Substitutions in a minibinder against a rubrerythrin diiron-binding domain-containing protein

The target was a rubrerythrin diiron-binding domain-containing protein from Acidaminobacter.

Target sequence: MSLYDLAVKMEMDGEQYYLELANNAVNPGIKAVFELMAADEHKHYEIVSNIISGSVRFMEGTSLDTLKSVFAKALETKESLEMPEHAFEAYMKAADMERSSIEFYKDAYERTNSDHEKKILIELQEEENRHLMIVENLAEYVRRPEEWVESAEFNHMMEY

Starting binder sequence: SKIKKKLEKLLKFIDESKDLPYDEVVEIFKKVLEEIIDEANESIDSKEVKDFLIGFMILAFYLFIMLKGDKKPKKVKKIIKEIMKKL

Predicted starting complex, target first:
Amino acid sequence: MSLYDLAVKMEMDGEQYYLELANNAVNPGIKAVFELMAADEHKHYEIVSNIISGSVRFMEGTSLDTLKSVFAKALETKESLEMPEHAFEAYMKAADMERSSIEFYKDAYERTNSDHEKKILIELQEEENRHLMIVENLAEYVRRPEEWVESAEFNHMMEY
Amino acid sequence: SKIKKKLEKLLKFIDESKDLPYDEVVEIFKKVLEEIIDEANESIDSKEVKDFLIGFMILAFYLFIMLKGDKKPKKVKKIIKEIMKKL
Repeated sequence: MSLYDLAVKMEMDGEQYYLELANNAVNPGIKAVFELMAADEHKHYEIVSNIISGSVRFMEGTSLDTLKSVFAKALETKESLEMPEHAFEAYMKAADMERSSIEFYKDAYERTNSDHEKKILIELQEEENRHLMIVENLAEYVRRPEEWVESAEFNHMMEY
Repeated sequence: SKIKKKLEKLLKFIDESKDLPYDEVVEIFKKVLEEIIDEANESIDSKEVKDFLIGFMILAFYLFIMLKGDKKPKKVKKIIKEIMKKL
């Protein structure tokens, strides 16, 4: 199994995990984010598959049709906005997956002599790092409020 | 409202930031996002309104950091304007 065969599997697994997160999210903005991240992972799957086939292609942005569909759906949804139980743990798992993907593509960059592959691997690392930033911020915002409020207020009271 | 004023400043910043370094612009957006969430936690009683604001602000942040080119500001601003309508 080649290095890029492993990358294809990694991207497929990432896509499926973000689809799972989107299906479990009831907040329409957060659901839209995960749908878009799943689409990004599918784009990664396609570009890595093109490397395997010998096709020279470069990474494209999210399609306009995908953006319109997700955006319209998110703005029209009137469902409950509660965060799922165990959301913090699920988002930290996503963060771990993104860290693993970043390290994988970093290692692949060091191993190839192809300028085309080096460019793609840098772009993949950059997108996965942006994904990491998003899921880390999500995890931060869904931490249990009572733990955060008590820690911040307790620390301020102890200082004064 | 303080949240609406922060959103208006963010809309103006998005238009004015085209020549700034990407990493600097991202950090400013992130700081404004954090300030809006803190203000929402203090001043918005409705869980439904607060969750709408937070979820769509995170969507706006996603679009801002992931999109490239001339379409990025238009799409991010559309989300921010829809948030402002519901506040």

All structures and binding effects reported here were predicted by computation, not measured.

Variant 1. Phe56Trp, Leu59Phe and Glu82Lys were introduced together. In binder helix 3, Phe56 had touched target Pro28, Gly29, Ala74 and Leu75, and Leu59 had touched Ala32 and Val33; Glu82, in helix 4, had met target Leu75. The predicted classification was strongly affinity-reducing. No reliable binding arrangement emerged. The larger rings may have crowded the small target residues, although no substitution was isolated.

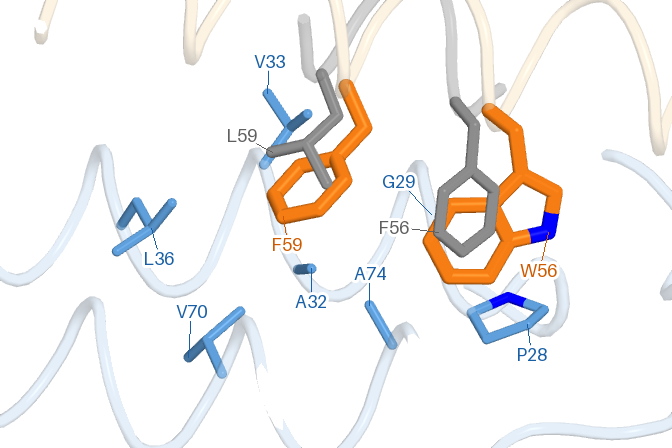
Leu59Phe and Phe56Trp near target Pro28, Gly29, Ala32 and Val33, with old side chains gray, new ones orange and target residues blue. The close-ups each come from a single predicted structure, whose polar contacts are dashed; the discussion ignores those that don't recur across predictions.

Variant 2. Lys78Glu reversed the charge of a helix 4 residue that had rested against target Phe71. Predicted binding went up, and this became the best design so far. Glu78 made no consistent target contact, so the contacts left the gain unexplained.

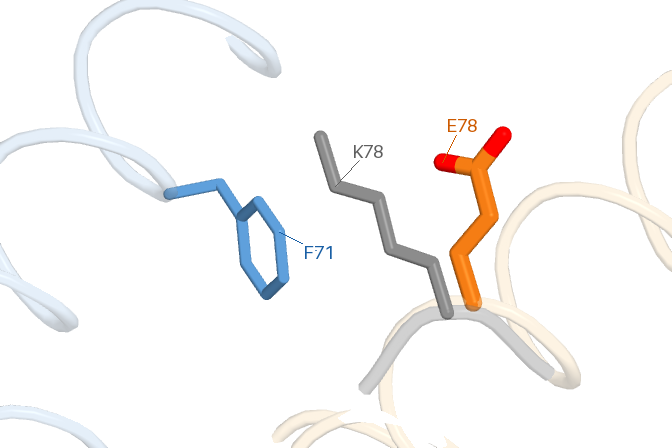
Lys78Glu with target Phe71.

Variant 3. Phe56Ile removed the ring that, in the best design so far, lay against target Gly29. The computed call was much worse, and the substitution was dropped. The binder could not be placed reliably. Glycine leaves the backbone exposed, and a flat phenyl ring may have covered it better than branched isoleucine.

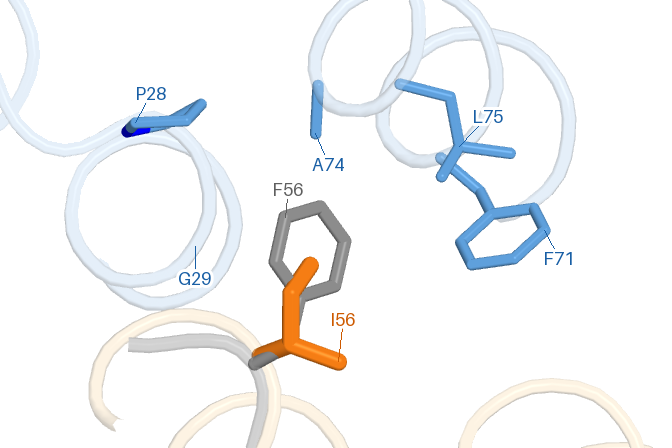
Phe56Ile, laid onto the earlier design's pose, with target Pro28, Gly29, Phe71, Ala74 and Leu75.

Variant 4. Ile54Asp, Leu59Tyr and Tyr62Asn altered helix 3. Ile54 had touched target Tyr141, and Leu59 target Ala32 and Val33. Tyr62 had contacted target Val33, Leu36, Met37 and Ile134 and hydrogen-bonded to Asp40. This sequence was predicted to bind far more loosely and was not kept. Its position on the target was uncertain. Added polarity probably suited this hydrophobic surface poorly, but the individual effects could not be separated.

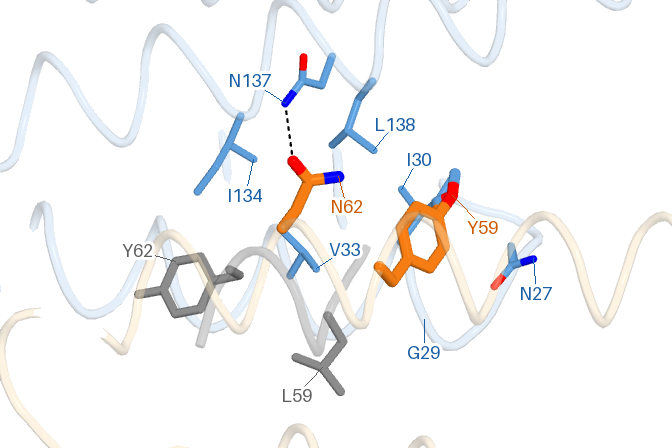
Tyr62Asn and Leu59Tyr with target Gly29, Ile30, Val33, Ile134 and Leu138.

Variant 5. Ile58Phe enlarged a helix 3 residue that had touched target Leu138. The modelled interface was much more stable, making this the best design so far. Phe58 retained Leu138 and also reached target Asn137 and Tyr141. The ring probably filled space along the target helix that isoleucine had left open.

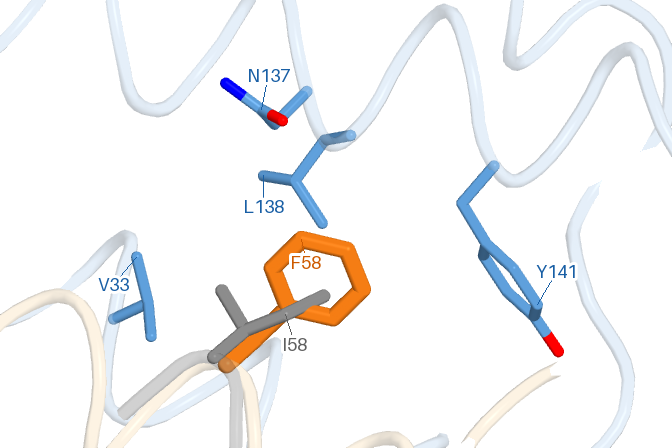
Ile58Phe with target Val33, Asn137, Leu138 and Tyr141.

Variant 6. Ile54Leu moved the branch point of a side chain lying against target Tyr141. The substitution was predicted to be affinity-reducing and was discarded. Leu54 still met Tyr141; elsewhere, binder Met66 gained contact with target Ile134 while binder Glu82 lost target Leu75. Because the isomers are similarly hydrophobic, shape was the likelier cause.

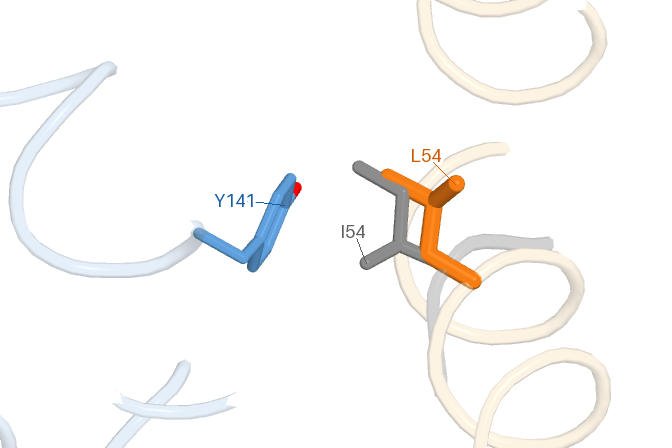
Ile54Leu with target Tyr141.

Variant 7. Glu34Asp and Asn41Phe in helix 2 were combined with Lys47Pro in helix 3. Glu34 had grazed target Arg144, Asn41 had lacked a stable contact, and Lys47 had brushed target Leu81 and Glu82. Computed binding was up, and all three were carried forward. Phe41 lay against target Tyr141, Asp34 grazed Asn137, and Pro47 made no lasting contact. The binder shifted, bringing its Ile37 against target Arg144 and parting its Asp51 and Phe56 from target Leu81, Ala74 and Leu75. No single substitution could be credited.

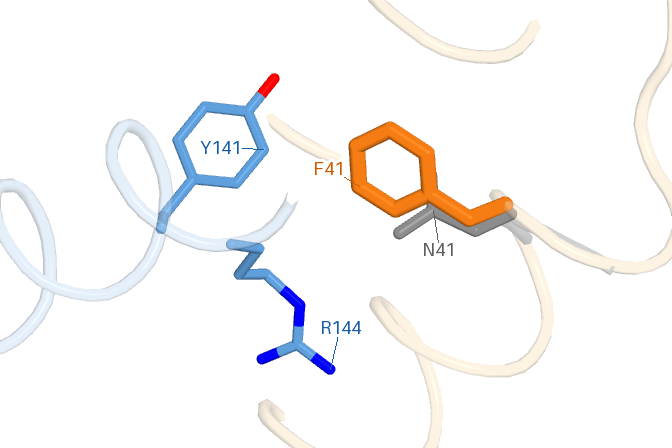
Asn41Phe with target Tyr141 and Arg144, the old binder laid onto the new pose.

Variant 8. Val26Glu added a charge in helix 2, where valine had touched target Met133. The predicted call was worse, so valine stayed. Glu26 kept that contact, binder Phe41 reached target Trp148, and binder Lys68 no longer sat near the like charge of target Arg130. The likely cost, despite those changes, was a carboxylate against nonpolar methionine.

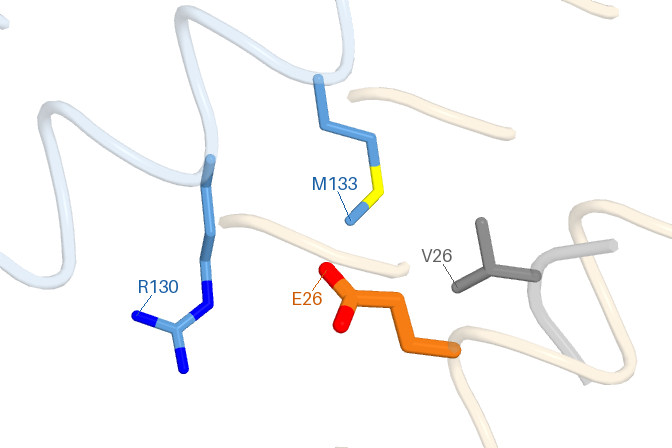
Val26Glu with target Arg130 and Met133.

Variant 9. Phe61Lys replaced a helix 3 ring that had covered target Met133 and Asn137. The variant was expected to bind much more loosely and was set aside. Lys61 hydrogen-bonded to Asn137 but lost Met133. The binder moved, and its Tyr22, Val26 and Lys30 lost their respective contacts with target Arg130, Met133 and Asn137. The ring had probably helped to seat helix 2 as well as supplying hydrophobic contact.

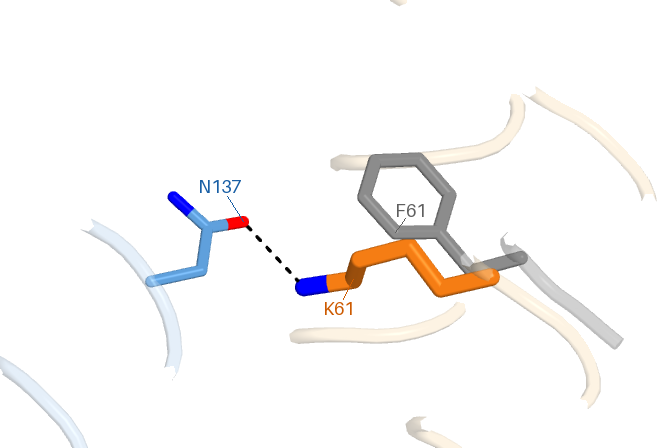
Phe61Lys with target Asn137, the old binder laid onto the new pose.

Variant 10. Tyr22Phe and Tyr62His were paired. Tyr22, in helix 2, had hydrogen-bonded to target Arg130; Tyr62 had spanned target Val33, Leu36, Met37 and Ile134 and bonded to Asp40. The computed interface was far less stable, and neither was retained. Phe22 lacked a consistent contact, His62 kept only Val33 and Ile134, and the binder shifted. Losing the hydroxyl bonds and some hydrophobic coverage probably mattered, though each substitution's share was unknown.

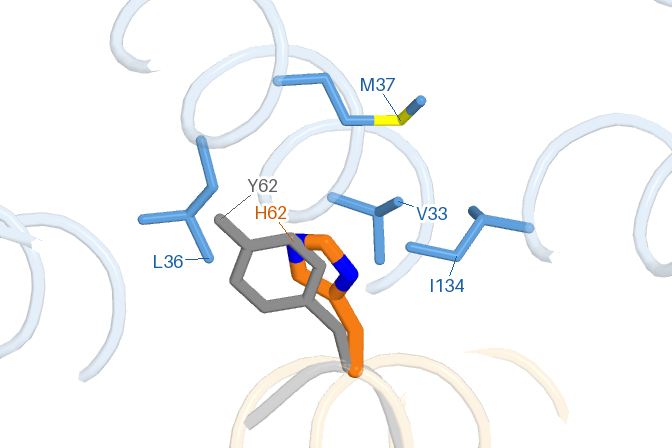
Tyr62His with target Val33, Leu36, Met37 and Ile134, the old binder laid onto the new pose.

Variant 11. Asp38Tyr replaced a helix 2 residue that had formed a salt bridge with target Arg144. It was classed as roughly neutral for predicted affinity and was not adopted. Tyr38 and binder Phe41 touched target Trp148, while binder Asp34 took over the salt bridge. These contacts may have offset any loss, or the original bridge may have contributed little.

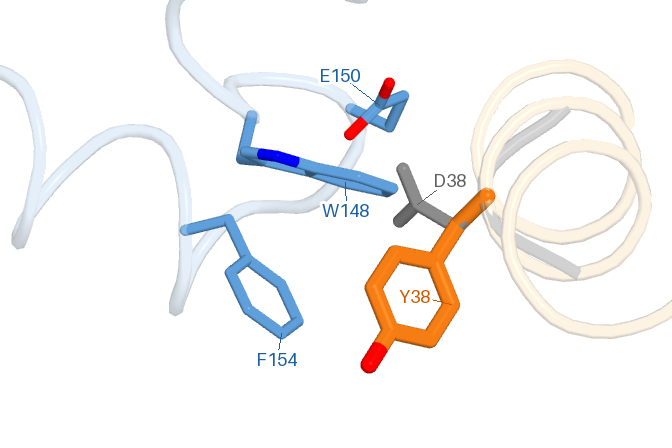
Asp38Tyr with target Trp148, Glu150 and Phe154, the old binder laid onto the new pose.

Variant 12. Ile54Arg put a long, charged side chain where isoleucine had met target Tyr141. Predicted binding was sharply down, and Ile54 stayed. Arg54 still touched Tyr141, but the binder adopted a different orientation. As with leucine, the result suggested that this site depended on isoleucine's compact shape.

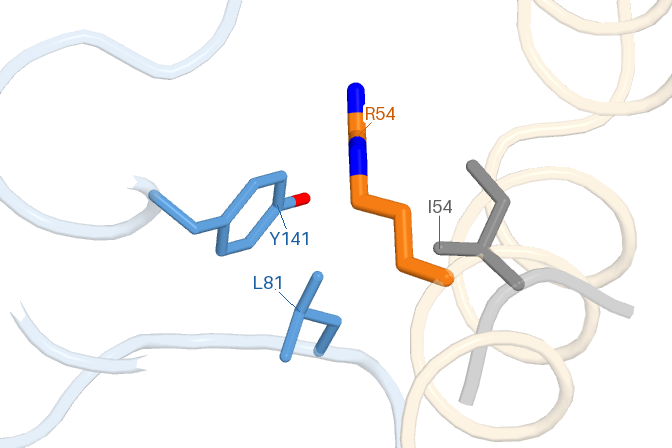
Ile54Arg with target Leu81 and Tyr141, the old binder laid onto the new pose.

Variant 13. Asp38Glu, Phe41Asn and Ile65Val were combined. Asp38 had paired with target Arg144, Phe41 had touched target Tyr141, and Ile65, in helix 3, had touched target Arg130 and Ile134. The computed call was no real difference, and the best design so far stood. Val65 preserved its contacts, Glu38 and Asn41 had no stable partners, and binder Ile37 lost target Arg144. Neither the salt bridge nor the Phe41 ring appeared essential, although compensation among the substitutions was possible.

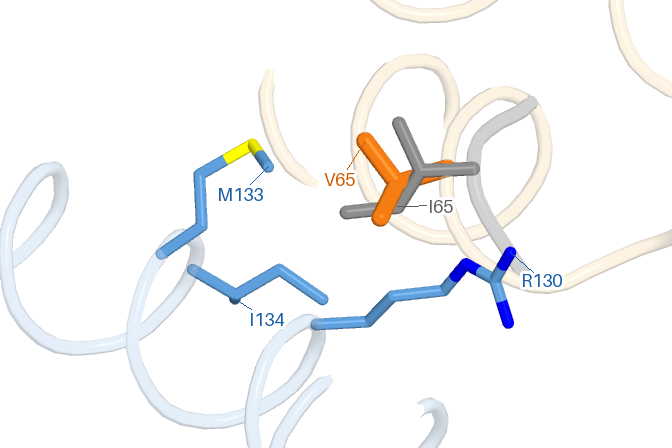
Ile65Val with target Arg130, Met133 and Ile134.

Variant 14. Leu53Val in helix 3 and Ile79Val in helix 4 shortened residues that had made no persistent target contact. The sequence was predicted to bind more tightly and became the best design so far. Neither valine engaged the target, and binder Leu59 lost target Ala32. The contacts did not account for the gain; altered packing within the binder was one possibility.

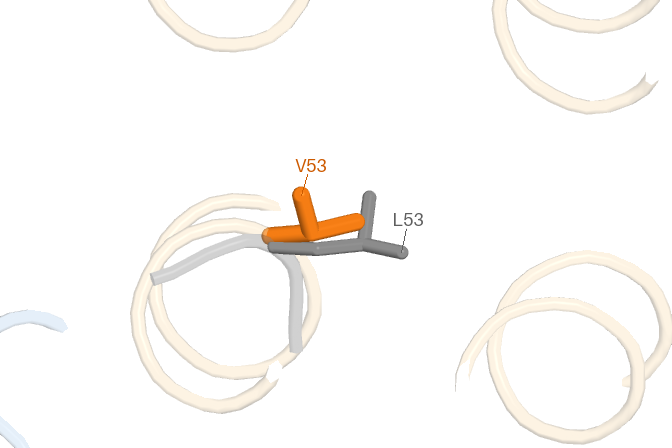
Leu53Val, with no target residue close enough to be drawn.

Variant 15. Asp38Glu alone lengthened the acid that had paired with target Arg144. The modelled interface was about as stable as before, and Asp38 was kept. Glu38 held no regular target contact, which suggested that the salt bridge added little.

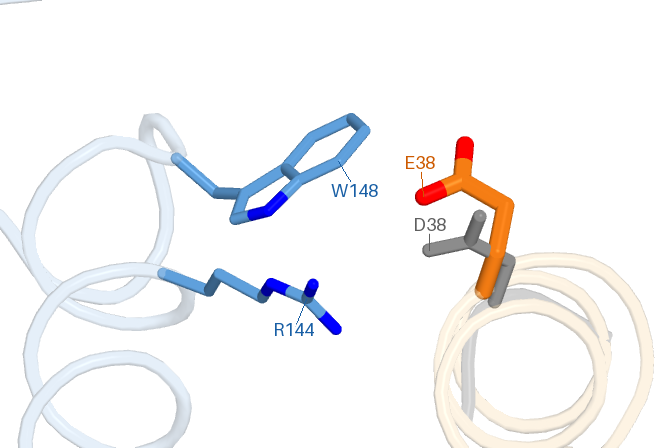
Asp38Glu with target Arg144 and Trp148.

Variant 16. Lys68Arg changed a binder loop residue lying near the like charge of target Arg130. The predicted classification was approximately affinity-neutral, and Lys68 was retained. Arg68 remained near Arg130, and binder Phe61 gained contact with target Ile134. Keeping the positive charge presumably left any repulsion unchanged.

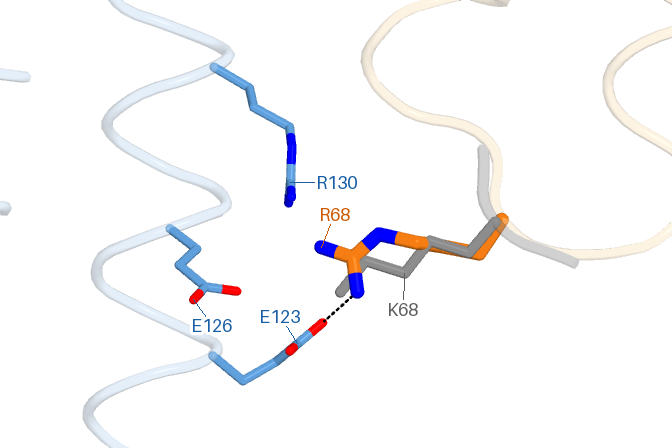
Lys68Arg with target Glu123, Glu126 and Arg130.

The best design overall was variant 14, which carried Glu34Asp, Asn41Phe, Lys47Pro, Leu53Val, Ile58Phe, Lys78Glu and Ile79Val. It was predicted to bind far better than the starting design, with a confidently modelled interface.

Final binder sequence: SKIKKKLEKLLKFIDESKDLPYDEVVEIFKKVLDEIIDEAFESIDSPEVKDFVIGFMFLAFYLFIMLKGDKKPKKVKEVIKEIMKKL

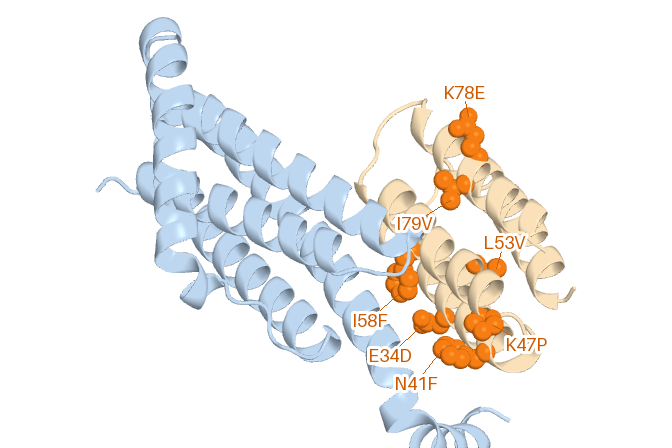
The final complex, with the target pale blue, the binder pale orange and side chains that differ from the start as orange spheres.

The predictions favored a largely hydrophobic binder helix 3 laid across the target helices bearing Gly29 to Asp40 and Glu127 to Arg144. The clearest preferences were for phenylalanine at binder position 58 against target Asn137, Leu138 and Tyr141, at 61 over Met133 and Asn137, and at 56 over Gly29, with isoleucine at 54 against Tyr141. On helix 2, nonpolar Val26 suited target Met133. Binder Leu59 beside target Val33, Tyr62 bonding to target Asp40, and Tyr22 bonding to target Arg130 also appeared worth keeping, although they were changed only in combinations. Binder Ile65 and Met66 added packing around target Arg130 and Ile134.

Binder positions 38, 41, 65 and 68 tolerated the changes tried. The predictions argued against charges at 26, 54 and 61, against leucine at 54 or isoleucine at 56 and, less certainly, against larger rings at 56 and 59 or smaller polar residues at 62.